The target is the Asp23/Gls24 family envelope stress response protein from a Thermotogota bacterium, possibly a single domain of it.

Target sequence: MEYGNIEISDSVLKEIAVKSLADFQGLDISDPKEAKKLRKAVEIERLDSETLSVNVRVAVKFGEVIPEYVKKLQDKLSSDLEALTGMKVASVNVTVEEVLLEGAQEYTPTEESKTEENG

Starting minibinder: GPPVSDAVLEYRLERRGPHEFLIEMEARAPDGRRLPIRISMSLRLPSDEIFRREALRTFDFIAREARLSPALRERYRRRYAAAVERVLAQ

The predicted pose of the binder on its target:
């Protein structure tokens, strides 16, 4: 039965990581725009035939305790990749690119008239 | 009490603009093993006070995960808090 080496393709590794990130953030990857953003946010780095690392860029909501969010995300990605691929995850490097302002929808329209007024 | 460690902590703090900051921090175990935590964050924050709070939260989290001895934690925190204030003064 065992015959040669079988490697999981980089695109499969990336799709697993993207799905895992989407699940963590509660996002629906059936939306093509969201899926495209998530794919841009995730990079897989194969270190050898059995080991990989993940680089991921995220936005977090205002009020999150960032290091705790990062730890939970690292655990989720690492667990899913190891369970589905059998590979070892050497590291998950998380970059928080933005902190989203939860009150932003109220702040902009309340403080200033929307520019869509007829002029 | 529980085992403690003399882990090595490394950090980098930068101000990149009025609302833009960088926080990087990594811990290694005293036996040379990498701990499973490495944070590199580019942050767009609404105020300097929020940066101060998140920077200190990052230290406290990493120090706890690395199980730093109480003496090292206190000493490192004091130095790190001073670095945070220097970044805010730029």
């Amino acid at each position: 039965m065992e015959y040669g080496n079988i490697e999981i393709s980089d695109s499969v590794l990336k799709e697993i990581a993207v799905k895992s990130l989407a699940d963590f953030q509660g996002l629906d990857i059936s939306d093509p725009k969201e899926a495209k953003k998530l794919r841009k946010a995730v990079e897989i780095e194969r270190l050898d035939s059995e080991t990989l690392s993940v680089n991921v860029r995220v936005a977090v909501k205002f009020g999150e305790v960032i290091p705790e969010y990062v730890k939970k995300l690292q655990d989720k990605l690492s667990s899913d990749l190891e369970a589905l691929t059998g590979m070892k995850v050497a590291s998950v490097n998380v970059t928080v690119e933005e902190v989203l302002l939860e009150g932003a929808q109220e702040y902009t329209p309340t403080e200033e008239s929307k520019t869509e007024e007829n002029g | 009490g529980p085992p403690v460690s003399d882990a090595v902590l490394e950090y980098r703090l930068e101000r990149r603009g009025p609302h833009e900051f960088l926080i990087e921090m990594e811990a290694r175990a005293p036996d040379g093993r990498r701990l499973p935590i490495r944070i590199s964050m580019s942050l767009r924050l609404p105020s300097d006070e929020i940066f101060r709070r998140e920077a200190l939260r990052t230290f406290d989290f990493i120090a706890r995960e690395a199980r730093l001895s109480p003496a090292l934690r206190e000493r490192y925190r004091r130095r790190y808090a001073a670095a945070v204030e220097r970044v805010l003064a730029q």

Every structure and binding outcome here is predicted rather than measured.

## Trial 1: Ser40 and Arg44

What happens on mutating the binder's serine 40 to asparagine and arginine 44 to aspartate? Both sit on strand 3, Ser40 grazing the target's Val94 and Thr95, Arg44 its Glu97, Glu98 and Val99.

Result: The pair is predicted to bind far more tightly and becomes the incumbent. The pose shifts, Asn40 hydrogen-bonds to the target's Gln74 and Asn93, and the binder's Ser42 and Asp44 gain backbone bonds to Val94 and Val96, respectively. Better strand pairing probably helps, though neither mutation is isolated.

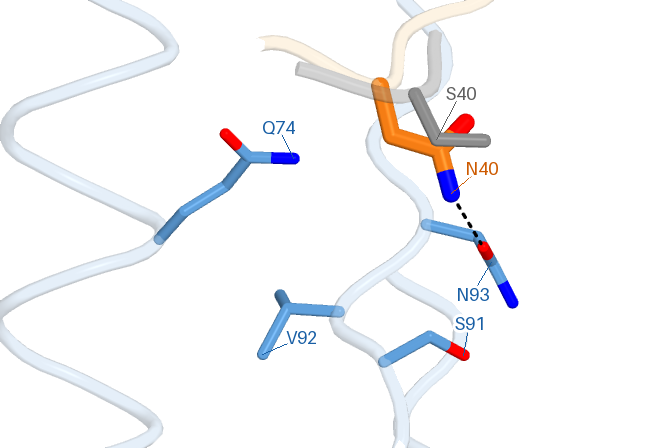
Serine 40 to asparagine near the target's Gln74 and Asn93, with the old side chain gray (overlaid on the new pose), the new one orange and target residues blue. Dashes in these pictures mark polar contacts in a single prediction; the text counts only contacts that most of the models share.

## Trial 2: Ile50

What about isoleucine 50 to alanine? This residue of binder helix 1 has no consistent target contact.

Result: The variant badly underperforms in silico. Ala50 brushes the target's Leu101, while the binder's Leu45 loses the target's Glu97 and Glu98. Isoleucine's bulk may support neighboring binder residues.

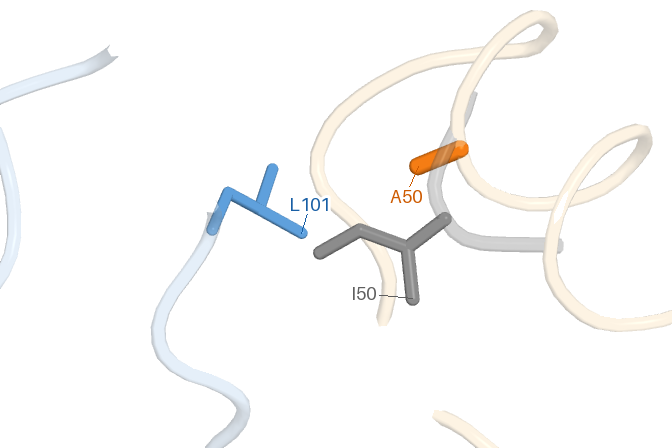
Isoleucine 50 to alanine, with target Leu101.

## Trial 3: Met41

How does methionine 41 to phenylalanine fare? From strand 3, Met41 packs against the target's helical Ile66, Pro67 and Val70.

Result: Predicted binding strengthens, giving a new incumbent. Phe41 keeps those partners and reaches the target's Val94, suggesting that the ring fills this hydrophobic patch better. The binder's Asp44 also gains a salt bridge to target Arg57.

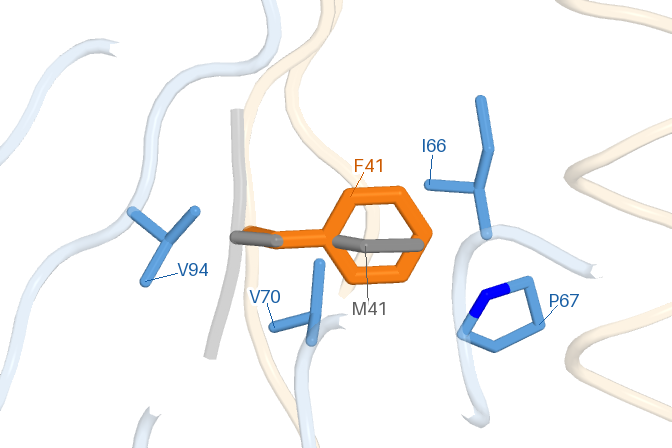
Methionine 41 to phenylalanine, with target Ile66, Pro67, Val70 and Val94.

## Trial 4: Ser42 and Asp44

What follows from serine 42 to glutamate plus aspartate 44 to arginine? Both pair with the target's backbone; Ser42 also touches its Thr95, and Asp44 bridges to its Arg57.

Result: This design is predicted to bind more weakly. Backbone pairing survives, but Arg44 bridges to the target's Glu97 instead. That may be a poor exchange, or Glu42 may be responsible.

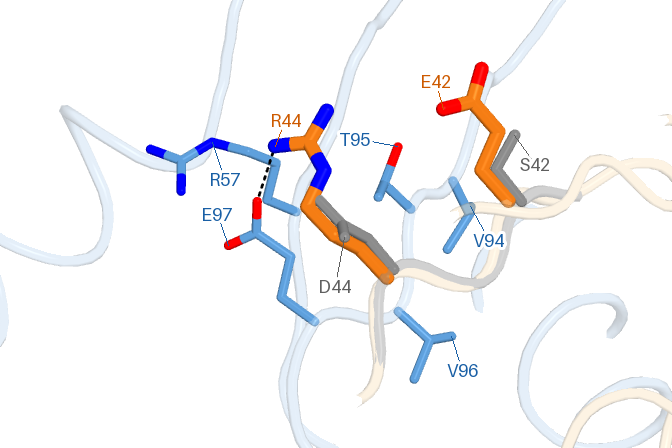
Serine 42 to glutamate and aspartate 44 to arginine, with target Arg57, Thr95 and Glu97.

## Trial 5: Arg64

What does arginine 64 to aspartate do? On helix 1, Arg64 forms a salt bridge with the target's Glu68.

Result: The mutation is predicted to be tolerated, and the incumbent stays. Asp64 finds no lasting partner, so the bridge apparently contributes little.

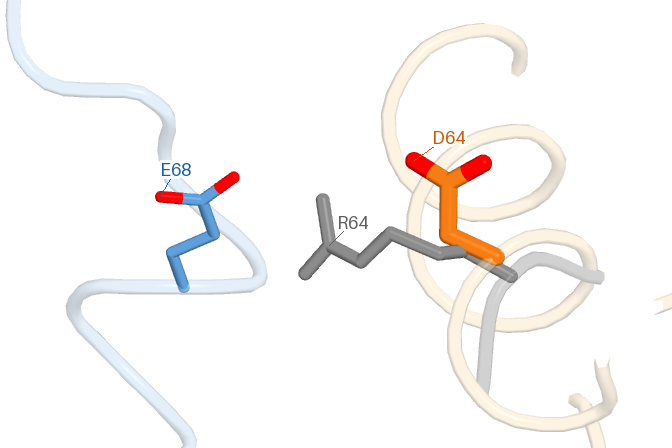
Arginine 64 to aspartate, with target Glu68.

## Trial 6: Asn40

How about asparagine 40 to proline? Asn40's backbone hydrogen-bonds to the target's Gln74.

Result: Proline is predicted to be severely damaging, and no reliable binding arrangement emerges. With a constrained backbone and no amide hydrogen, it probably disrupts the strand.

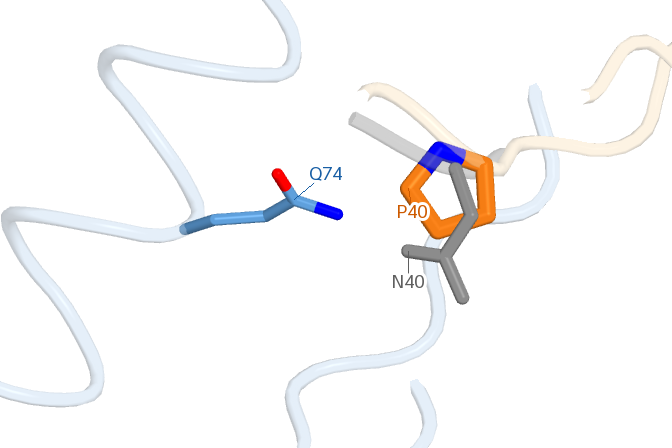
Asparagine 40 to proline, with target Gln74.

## Trial 7: Arg57

What comes of the binder's arginine 57 to leucine? This helix 1 residue hydrogen-bonds to the backbone of target Glu64 and rests against Val65 and Pro67.

Result: Predicted binding weakens sharply. Leu57 only skims Pro67, and the binder's Leu43, Glu54 and Phe61 lose contacts too. Arginine's long reach and polar tip likely anchor the helix.

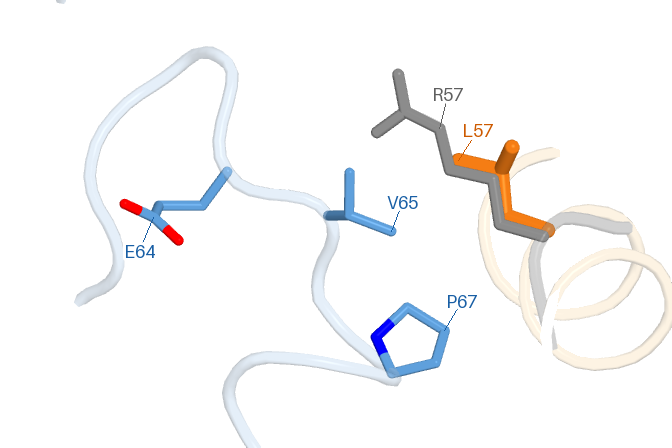
Arginine 57 to leucine, with target Glu64, Val65 and Pro67.

## Trial 8: Asp44 and Thr58

What is the effect of aspartate 44 to asparagine with threonine 58 to glutamine? Asp44 engages the target's Arg57 and Val96, while Thr58, on helix 1, lies against its Pro67.

Result: In silico, the pair greatly underperforms and yields no dependable pose. Losing aspartate's charge or crowding Pro67 could each explain this.

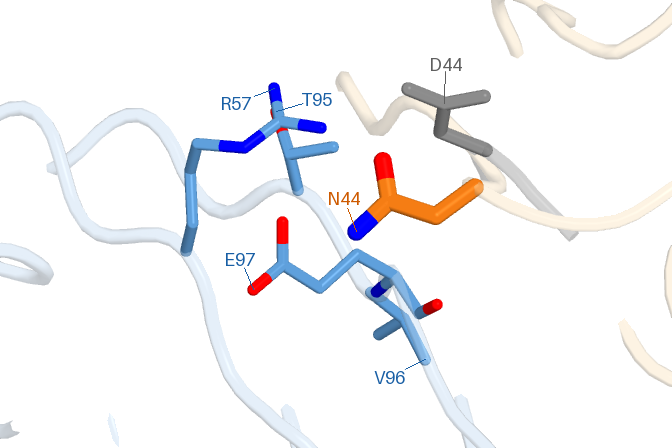
Aspartate 44 to asparagine, overlaid on the earlier pose, with target Arg57, Val96 and Glu97.

## Trial 9: Leu43 and Arg64

How do leucine 43 to phenylalanine and arginine 64 to glutamine perform? Leu43, on strand 3, contacts the target's Ile66 and Val96; Arg64 bridges to its Glu68.

Result: Much weaker binding is predicted. Phe43 keeps leucine's partners, and the bridge disappears. Since that loss was tolerated in trial 5, an ill-fitting ring is the likelier cause, although the contacts do not show it.

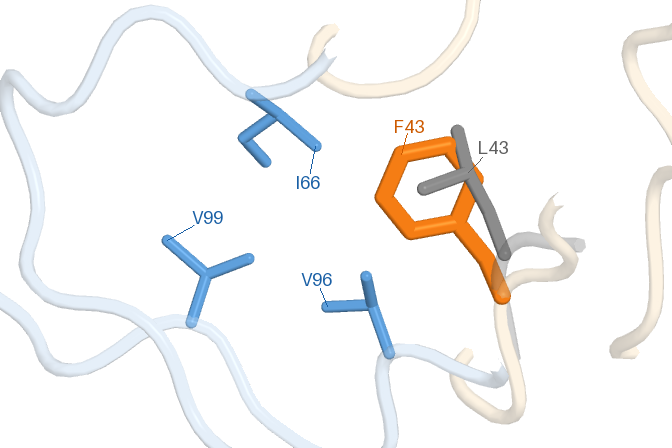
Leucine 43 to phenylalanine, with target Ile66, Val96 and Val99.

## Trial 10: Ile37 and Ser42

What happens with isoleucine 37 to proline and serine 42 to isoleucine? Ile37, in a loop, has no regular target partner; Ser42 pairs with the target's Val94 and Val96 and touches Thr95.

Result: The combination is predicted to be advantageous and takes over as incumbent. Pro37 meets the target's Lys71, and Ile42 retains serine's contacts. Proline may stiffen the loop and β-branched isoleucine may steady the strand, but their contributions cannot be separated.

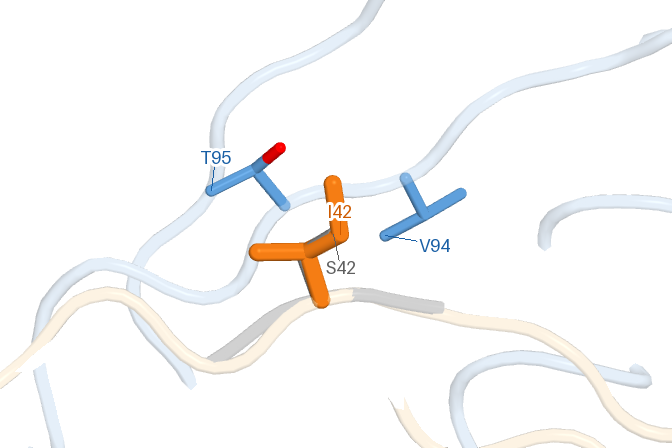
Serine 42 to isoleucine, with target Val94 and Thr95.

## Trial 11: Pro37 and Phe41

What about proline 37 to lysine alongside phenylalanine 41 to leucine? Pro37 touches the target's Lys71, and Phe41 covers its Ile66, Pro67 and Val70.

Result: Together they are predicted to weaken binding greatly. The pose moves, Leu41 trades Pro67 and Val70 for the target's Val96, and Lys37 hardly meets Lys71. Poorer hydrophobic filling and repulsion between the lysines are both plausible.

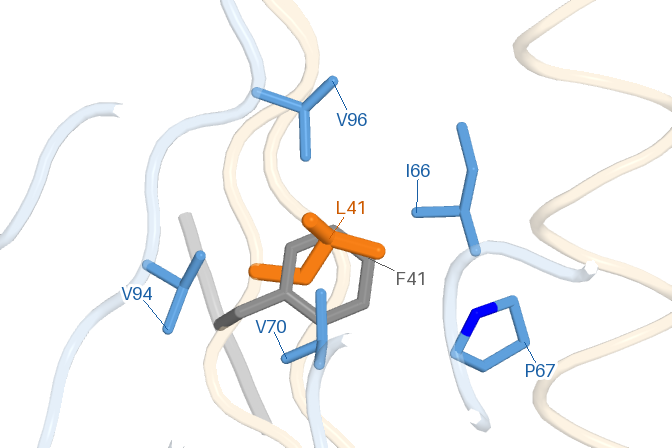
Phenylalanine 41 to leucine, with target Ile66, Pro67, Val70 and Val96.

## Trial 12: Arg38 and Asn40

How do arginine 38 to tryptophan and asparagine 40 to tyrosine fare? The loop residue Arg38 brushes the target's Lys71, and Asn40's backbone bonds to its Gln74.

Result: The variant heavily underperforms in silico, with no trustworthy complex modelled. Either large aromatic might obstruct docking.

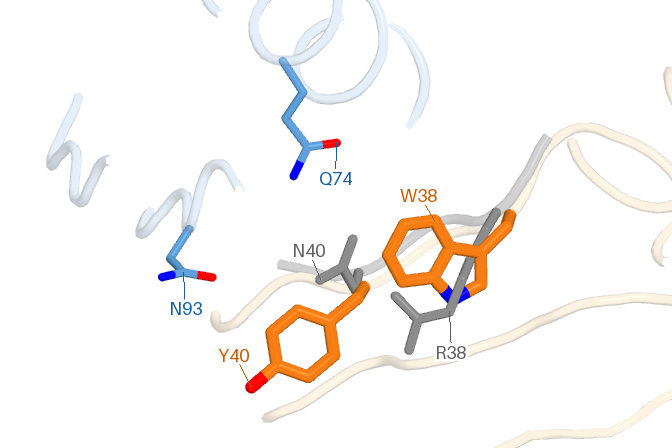
Arginine 38 to tryptophan and asparagine 40 to tyrosine, overlaid on the earlier pose, with target Gln74 and Asn93.

## Trial 13: Glu54 and Arg64

What follows from glutamate 54 to methionine and arginine 64 to glutamate? Glu54, on helix 1, hydrogen-bonds to the backbone of target Ile66 and packs against Ile66 and Pro67; Arg64 bridges to target Glu68.

Result: These mutations are predicted to be very damaging. The binder shifts, Met54 keeps only its Ile66 packing, and the bridge goes. Given position 64's earlier tolerance, the lost hydrogen bond is the stronger suspect.

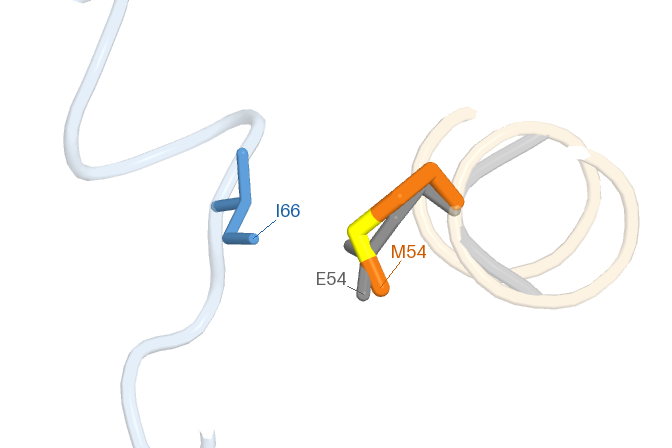
Glutamate 54 to methionine, with the old binder overlaid on the new pose, beside target Ile66.

## Trial 14: Phe41 and Glu54

What do phenylalanine 41 to isoleucine and glutamate 54 to serine do? Both original residues contact the target's Ile66 and Pro67, and Phe41 also reaches its Val70.

Result: The design is predicted to bind more weakly. Both positions lose Ile66, with Ser54 touching the target's terminal Gly119 instead. The shorter side chains probably leave the Ile66 patch poorly covered.

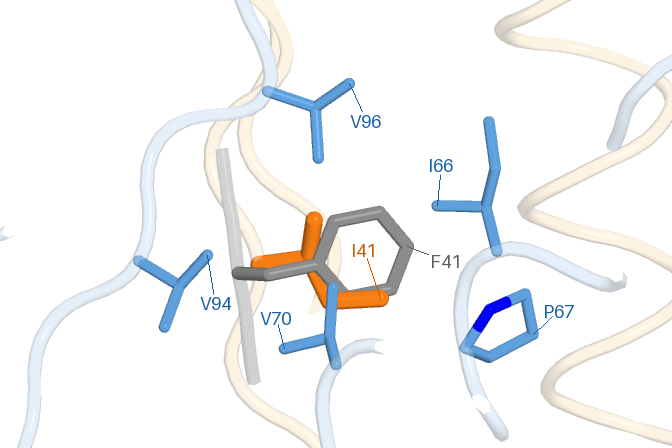
Phenylalanine 41 to isoleucine, with target Ile66, Pro67 and Val70.

## Trial 15: Arg38

How about arginine 38 to glutamate? Arg38 makes only glancing contact with the target's Lys71.

Result: Predicted binding is essentially unchanged, and the incumbent remains. Glu38 is equally peripheral, which likely explains why reversing the charge matters little.

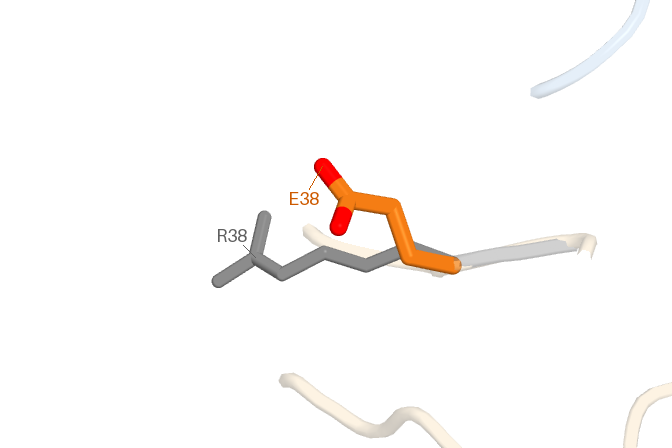
Arginine 38 to glutamate, with no target residue close enough to draw.

## Trial 16: Arg38 and Arg64

What comes of arginine 38 to leucine with arginine 64 to glutamine? The former grazes the target's Lys71, and the latter bridges to its Glu68.

Result: The pair performs on a par with the incumbent in silico and does not replace it. Leu38 stays marginal and Gln64 drops the bridge, again suggesting that both positions are permissive.

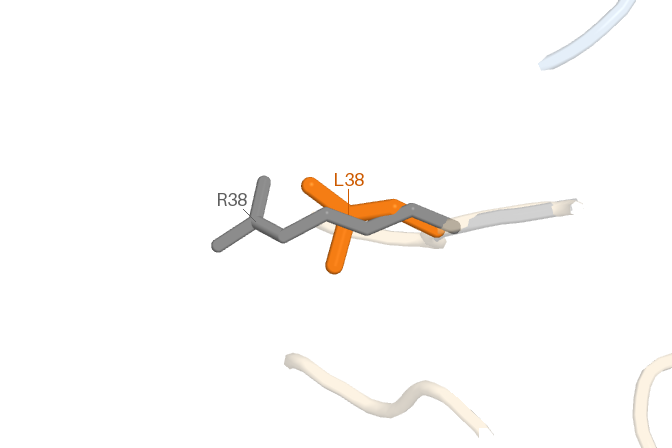
Arginine 38 to leucine, with no target residue close enough to draw.

## What the target wants

The best design comes from trial 10, carries Pro37, Asn40, Phe41, Ile42 and Asp44 as its mutations, and is predicted to bind far more tightly than the start.

Final sequence: GPPVSDAVLEYRLERRGPHEFLIEMEARAPDGRRLPPRINFILDLPSDEIFRREALRTFDFIAREARLSPALRERYRRRYAAAVERVLAQ

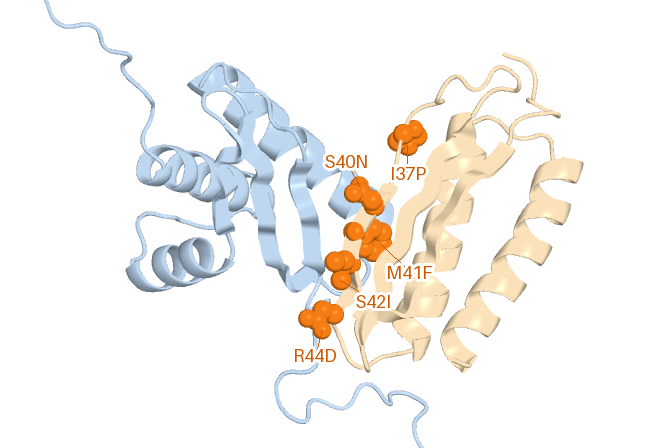
The final complex, with the target pale blue, the binder pale orange and the mutated side chains as orange spheres.

The predictions favor a binder strand paired with the target's Val94 to Val96, plus hydrophobic coverage of its Ile66, Pro67 and Val70. On that strand, phenylalanine is preferred at 41 and leucine appears to fit at 43. Asn40 with Asp44, which faces target Arg57, and Pro37 with Ile42 are supported as pairs. On the binder's helix, the models favor bulky Ile50, Arg57 and probably Glu54, the last two being long polar side chains that reach the target's backbone.

Binder positions 38 and 64 look adaptable. The predictions argue against proline at 40, alanine at 50 and leucine at 57. Less certainly, since these changes came in pairs, they discourage aromatics at 40 or 43, smaller side chains at 41 and removing the negative charge at 44 or 54.